# Design review: a minibinder against an eL8/eL30/eS12/Gadd45 domain protein

## The starting design and how it sits

The starting design is a 67-residue, three-helix minibinder against a ribosomal protein eL8/eL30/eS12/Gadd45 domain-containing protein from Thermotogota.

Target sequence: MNEKKILSYLGFARKANRIVFGKEMIRSYLRENRRKKVLIVASDTSDSIKLDWRKRCQSHGAFYVELEHTNKLNLARAVGLNNISAIGITDEGLAAEIIKLVRPGGEDNAKDQSV

Starting binder: NEPDLDEAGIVRLHFEILRVFSGQERYEAEPDSLLDRFLAAVESGDQEELKRILRETRAYREKIRAE

Predicted complex (target, then binder):
Amino acid sequence: MNEKKILSYLGFARKANRIVFGKEMIRSYLRENRRKKVLIVASDTSDSIKLDWRKRCQSHGAFYVELEHTNKLNLARAVGLNNISAIGITDEGLAAEIIKLVRPGGEDNAKDQSV
Amino acid sequence: NEPDLDEAGIVRLHFEILRVFSGQERYEAEPDSLLDRFLAAVESGDQEELKRILRETRAYREKIRAE
């Protein structure tokens, strides 16, 4: 599964100040005119919050990535932060690489799932 | 000959790889395989491999410019 690789990319993005987190900052990020937007959401985020983020991503042309095996604790640890359920990527090249990781099995094949 | 990469240098190399491939034509050169080697080298602390990756990344940039 490519989630370990996604977490590694998030770690580098954090060190380079290329992530956005927090509800208001993510909402602002999603509204920006960027070619590649990706929001990564921890597995144990509530269903209502996941639905809200998915709808917002769809509205703003962002990729929604729901992690299957990475909970909030592990996501926060990967970026050296606390209380993180969702992370946006502000580097378009890195966002593109993350999108490729969730696509190799096909988007409908559920990206990040082993089919 | 080349000095070892410190943490900042490793972070810069990561984004240099991304910039060379994402900012150029979509060539056959696979950024995924180079990024996989990079991540493995970081995990193992293999400075010689990191230096090789740096040289390869810059060689790819020059190759693309020559095309």

Every structure and effect on binding described here comes from computation, not from experiment.

Binder helices 1 and 2 lie against a mostly helical site. The binder's I10, V11, H14, F15, F38, L39 and V42 gather around target F12, while its F15 and L18 reach target L94. At the rim, binder E7, D32 and D36 form salt bridges with target K15, K100 and K5, respectively. Each candidate is made from, and compared with, the parent: the best design at that point.

## Helix 1 against target F12

V11→T, in helix 1, is predicted to weaken binding sharply. The valine rests against target F12, K15 and A16, and threonine replaces one of its methyl groups with a hydroxyl, which may be costly to bury there. The candidate cannot be placed reliably on the target, so its contacts are unknown and this explanation is tentative. The parent stays.

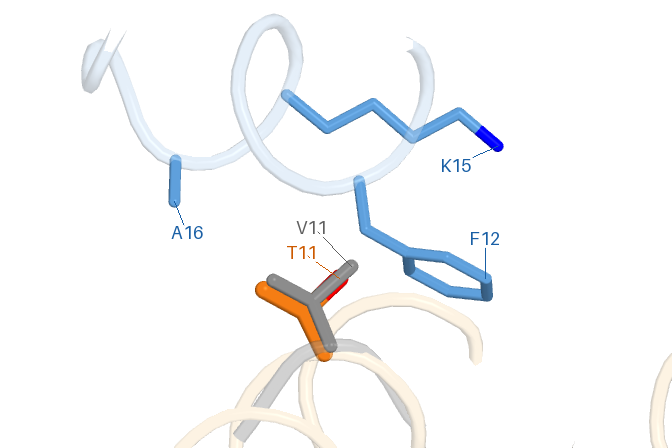
V11→T laid onto the parent's pose near target F12, K15 and A16, with the old side chain gray, the new one orange and target residues blue. Throughout, dashed lines are the polar contacts of just the one model drawn; the text counts only contacts that most of the models share.

H14→F, one turn along, brings a large predicted gain. Histidine touches target Y9 and F12; phenylalanine keeps both and also reaches target L94, although binder F15 loses that contact. A wholly nonpolar ring probably suits this hydrophobic patch better than the polar imidazole. This candidate becomes the parent.

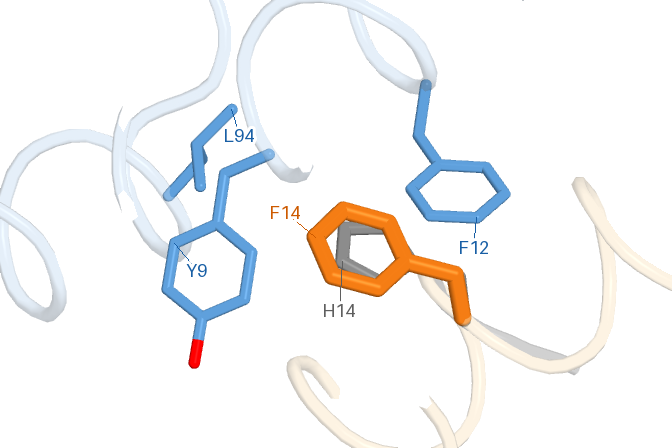
H14→F with target Y9, F12 and L94.

## Helix 2, the charged rim and the adjoining aromatic patch

P31→K + R61→E outperforms the parent in silico. In helix 2, proline only grazes target E97 and K100, whereas lysine lies against E97 and forms a salt bridge with it, despite the like charge of K100 nearby. Binder E28 gains a bridge to target K100 while also approaching the acidic E97. Position 61, in helix 3, has no lasting contact either way. The new charge pairs or the removal of a helical proline could be responsible, but the mutations are not separated here. Both are carried forward.

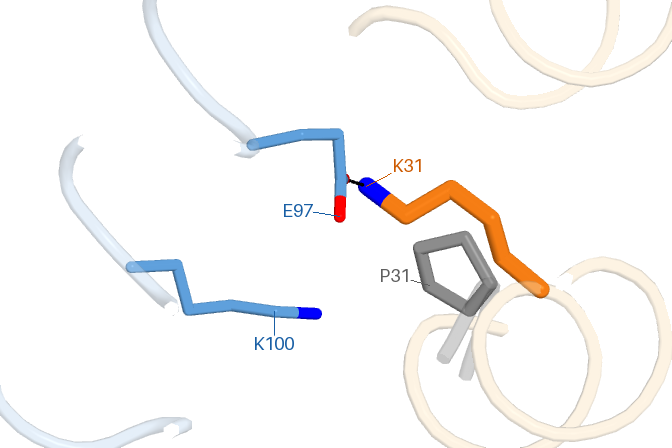
P31→K with target E97 and K100.

For K31→W + L39→N, both in helix 2, the predicted effect is strongly negative. Tryptophan still leans on target E97 but cannot form the salt bridge. Asparagine exchanges leucine's packing against target K5 and Y9 for a hydrogen bond to Y9, and binder V42 loses target F12. A hydrogen bond may be poor compensation for nonpolar cover, though either mutation could contribute. Neither is kept.

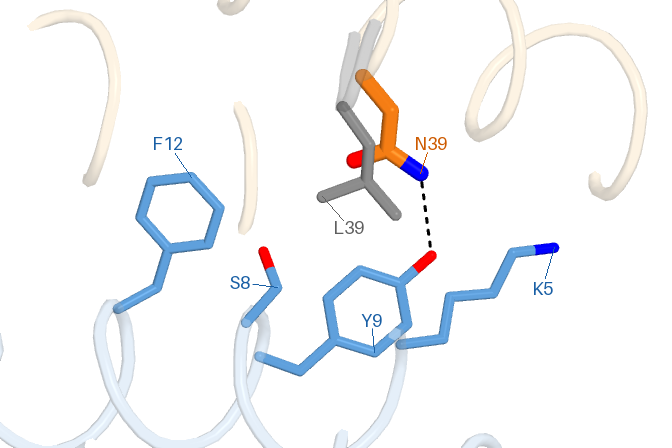
L39→N with target K5, S8, Y9 and F12.

E7→L + F14→Y, in helix 1, is predicted to impair binding severely. Leucine gives up the salt bridge to target K15 and only brushes that residue. Tyrosine holds target F12 and L94 but loses Y9. Nearby, binder V11 loses target K15, and binder F15 loses target F12 and A13. The missing charge pair and a hydroxyl in a nonpolar patch are both plausible causes, and the parent stands.

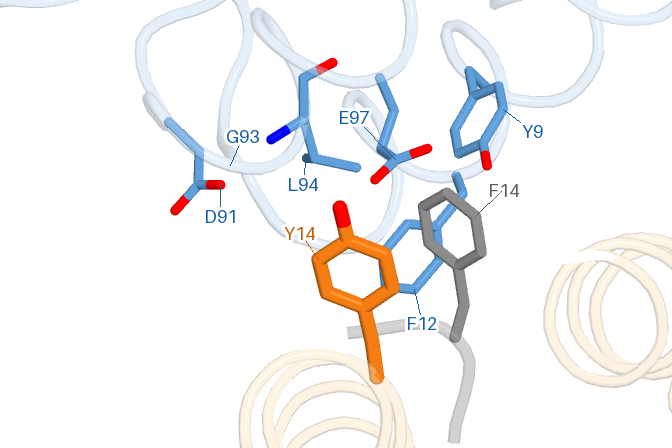
F14→Y among target residues including Y9, F12 and L94.

K31→A leaves predicted binding about the same. Alanine retains neither the packing nor the salt bridge with target E97, so these appear dispensable and are unlikely to explain the earlier gain. The parent keeps K31.

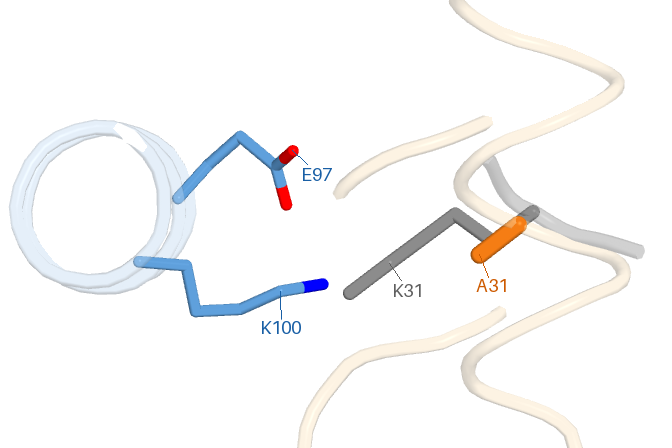
K31→A with target E97 and K100.

## The periphery and the ring around target F12

E16→F + E61→R has no appreciable predicted effect and is not adopted. Neither position, in helices 1 and 3 respectively, engages the target before or after. Since R61 returns at no apparent cost, the earlier gain more likely comes from position 31.

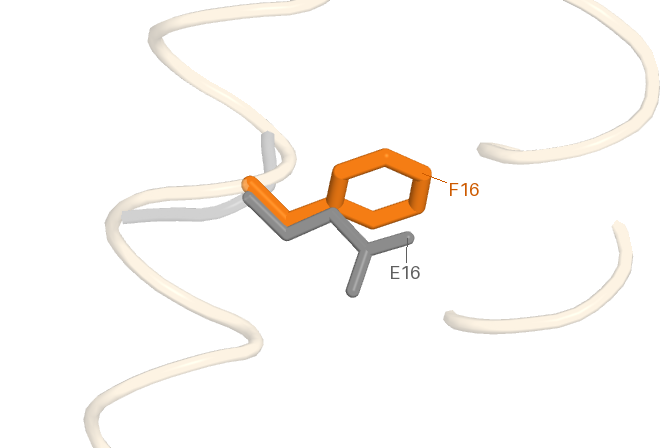
E16→F, with no target residue close enough to show.

L5→F, in the loop before helix 1, matches the parent in silico and is set aside. Neither side chain holds a contact with the target. Binder L39 picks up target F12 as binder V42 lets go of it, with no evident net effect.

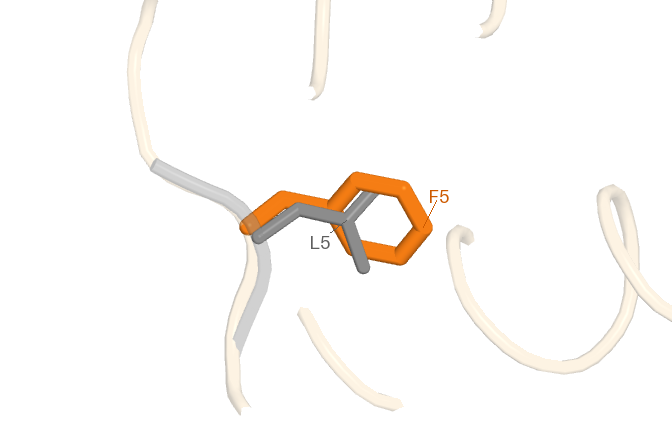
L5→F, with no target residue in range.

The reversion F14→H gives a predicted loss. Histidine keeps target Y9 and F12 but loses L94, again suggesting that a nonpolar ring is better at spanning this patch. Binder E7 also loses its packing with target K15, and binder F15 with target A13. New contacts from binder I10 and V11 to target F12, and from binder L18 to target G93, apparently do not compensate. F14 stays.

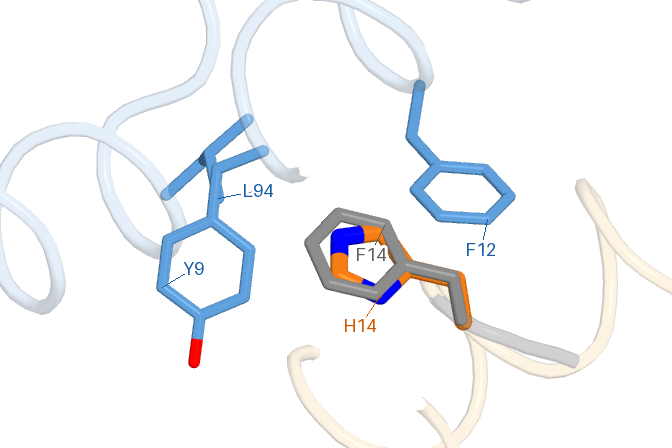
F14→H with target Y9, F12 and L94.

V42→A + T57→A underperforms by a wide margin in silico. In helix 2, A42 still touches target F12, but the pose shifts: binder F14 loses target Y9 and F12, binder V11 trades target K15 for F12, and binder R12 meets target A16 close to the like-charged R18. Position 57, in helix 3, remains off the interface. Valine's bulk may help seat the binder, though this pair alone cannot establish that. Both mutations are dropped.

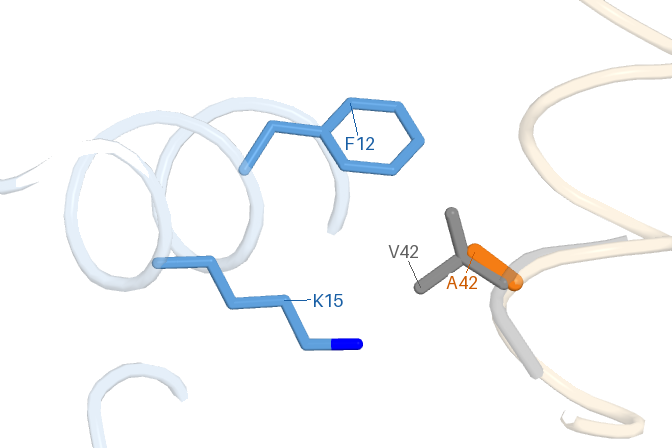
V42→A with target F12 and K15, the parent laid onto the new pose.

With A40→E, predicted binding is essentially unchanged. Although it follows L39 in helix 2, this position makes no sustained target contact as either residue, so the added charge probably faces solvent. The parent is retained.

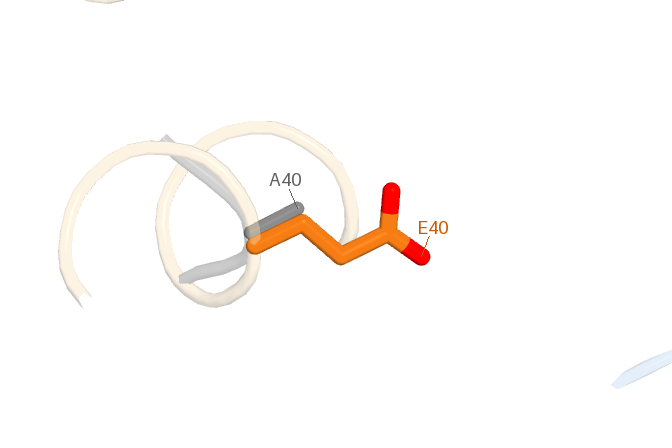
A40→E, with no target residue near enough to draw.

## The helix 1 aromatic pair and the rim at target E97 and K100

F14→V + F15→W produces a large predicted loss. The shorter valine reaches only target F12, giving up Y9 and L94. Tryptophan preserves most of the contacts at position 15 and adds a hydrogen bond to target D91, but loses target A13. An underfilled patch at position 14 is a reasonable explanation, although the larger ring at 15 may also fit poorly. Both phenylalanines stay.

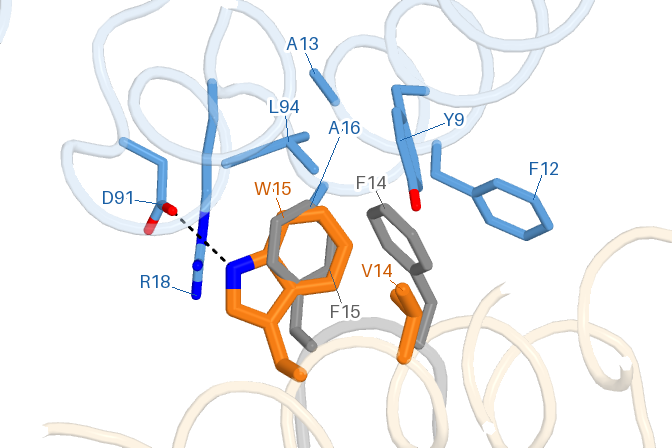
F14→V + F15→W among target residues including Y9, F12, D91 and L94.

D32→E, in helix 2, is neutral in silico and is not carried forward. The longer acid loses the salt bridge to target K100 and remains near the like-charged E97, suggesting that this bridge contributes little.

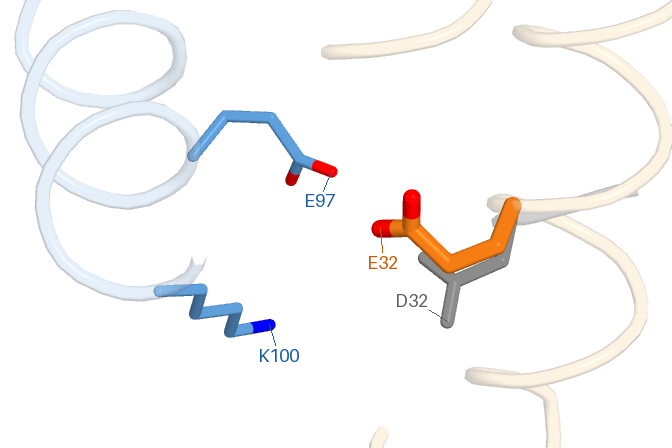
D32→E with target E97 and K100.

F14→Y + F15→E is predicted to weaken binding greatly. Tyrosine loses target Y9 while forming hydrogen bonds to target D91 and the backbone of L94. Glutamate forms a salt bridge with target R18 but abandons phenylalanine's broad packing across target F12, A13, A16, R18, D91 and L94. Binder L18 and L39 also slip off target L94 and K5, respectively. The new polar bonds seem unable to replace the lost hydrophobic burial, and the candidate is discarded.

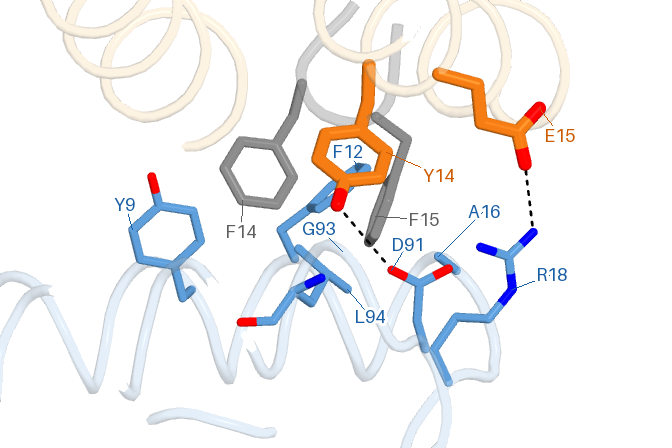
F14→Y + F15→E among target residues including F12, R18, D91 and L94.

P3→F + E28→R yields neither a predicted gain nor a loss. Loop position 3 stays clear of the target. In helix 2, the charge reversal moves position 28's salt bridge from target K100 to E97 while preserving its packing against K100. With opposite target charges side by side, either residue meets both attraction and repulsion, which may explain the tie. The parent is unchanged.

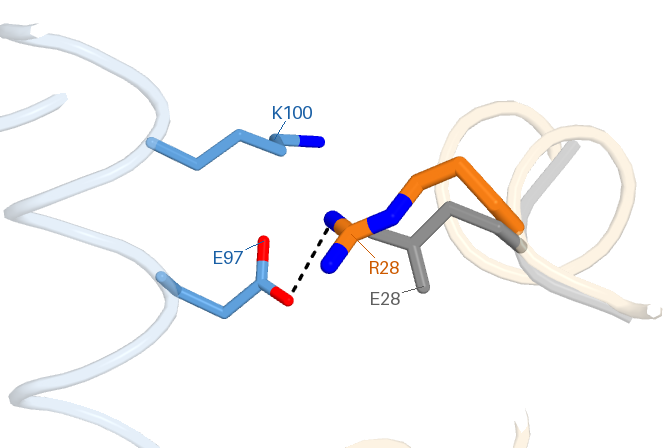
E28→R with target E97 and K100.

## Outer positions and the flanks of the hydrophobic patch

E16→F + T57→A performs on a par with the parent in silico and is not kept. Neither site has a persistent target contact before or after. The tolerance of A57 here points to V42→A as the likelier cause of the loss with V42→A + T57→A.

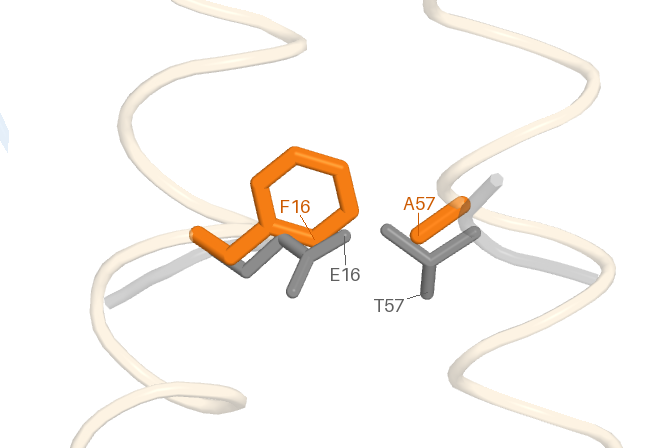
E16→F + T57→A, with no target residue in range.

The predicted effect of V11→K + L18→F, both in helix 1, is strongly negative. Lysine keeps contact with target K15 but loses A16, and binder E7 loses both its packing and its salt bridge with target K15. Phenylalanine retains leucine's contacts with target L94 and E97 and adds G93. A positive charge beside target K15 is the more obvious suspect, but the extra bulk at position 18 is not tested alone. Neither mutation is adopted.

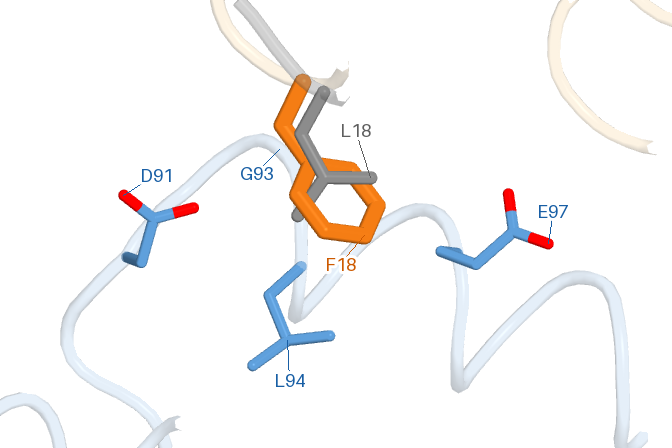
L18→F with target D91, G93, L94 and E97.

E16→F + A59→G makes little difference to predicted binding, and the parent remains. These helix 1 and helix 3 positions lie outside the interface in both designs. Glycine generally destabilizes helices, but no cost to the modelled interaction is apparent.

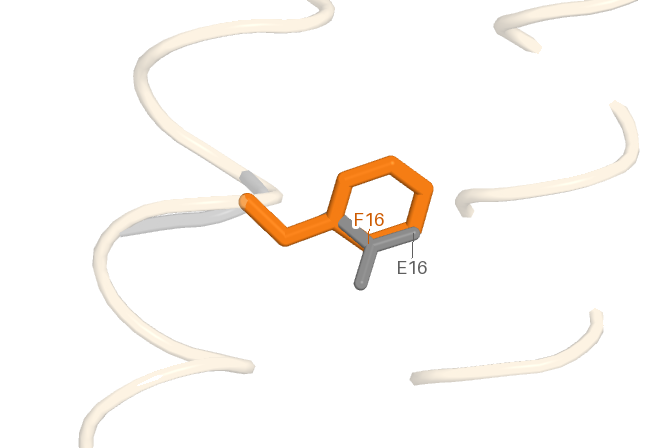
E16→F, with no target residue close enough to draw.

E25→P + K31→G comes out level with the parent in silico and is not adopted. Loop position 25 does not engage the target as either residue, and glycine drops lysine's packing and salt bridge with target E97. With alanine and glycine both tolerated at position 31, the earlier gain may owe more to removing proline, which lacks a backbone NH, than to adding lysine.

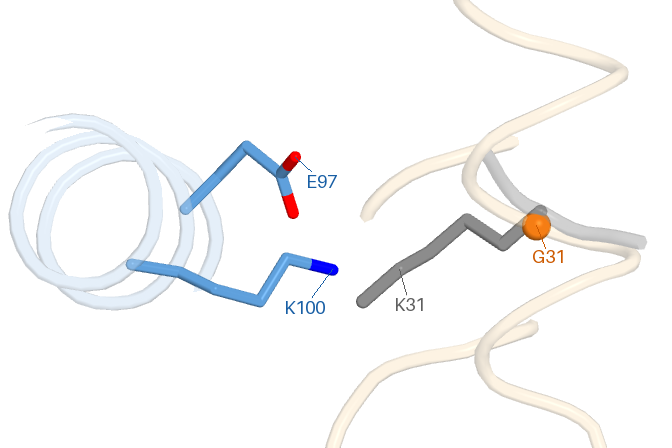
K31→G with target E97 and K100.

## The whole interface and what the target wants

The best design carries H14→F + P31→K + R61→E. It shows a large predicted gain over the start, and its interface is modelled with confidence.

Final binder: NEPDLDEAGIVRLFFEILRVFSGQERYEAEKDSLLDRFLAAVESGDQEELKRILRETRAYEEKIRAE

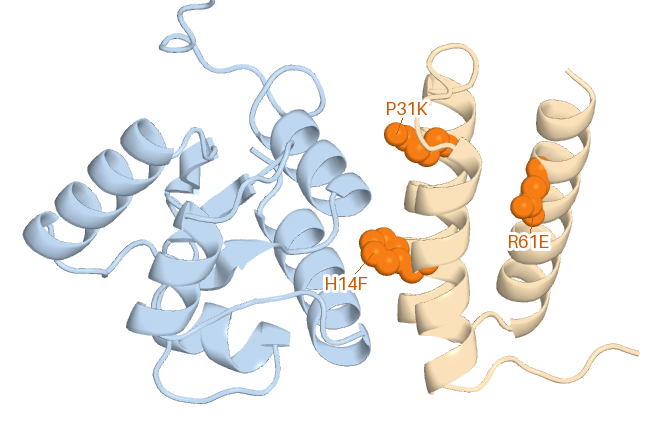
The final complex, with the target pale blue, the binder pale orange and the side chains changed by H14→F + P31→K + R61→E as orange spheres.

The predictions favor a closely fitted nonpolar surface over target Y9, F12, A16 and L94. On binder helix 1, the clearest preferences are phenylalanine over histidine at 14 and valine over threonine at 11. Evidence from paired mutations also supports keeping the binder's aromatic F15, its aliphatic L18, L39 and V42, and its acidic E7 opposite target K15. Binder L35, D36 and F38 contact the target but are untested.

The rim at target E97 and K100 is more permissive. Binder position 28 accepts either charge, 32 accepts either acid, and 31 accepts lysine, alanine or glycine, though proline is probably best avoided there. Mutations confined to positions away from the interface offer no predicted benefit. Above all, the predictions favor avoiding smaller, polar or charged side chains in the central patch, even where they add a hydrogen bond or salt bridge.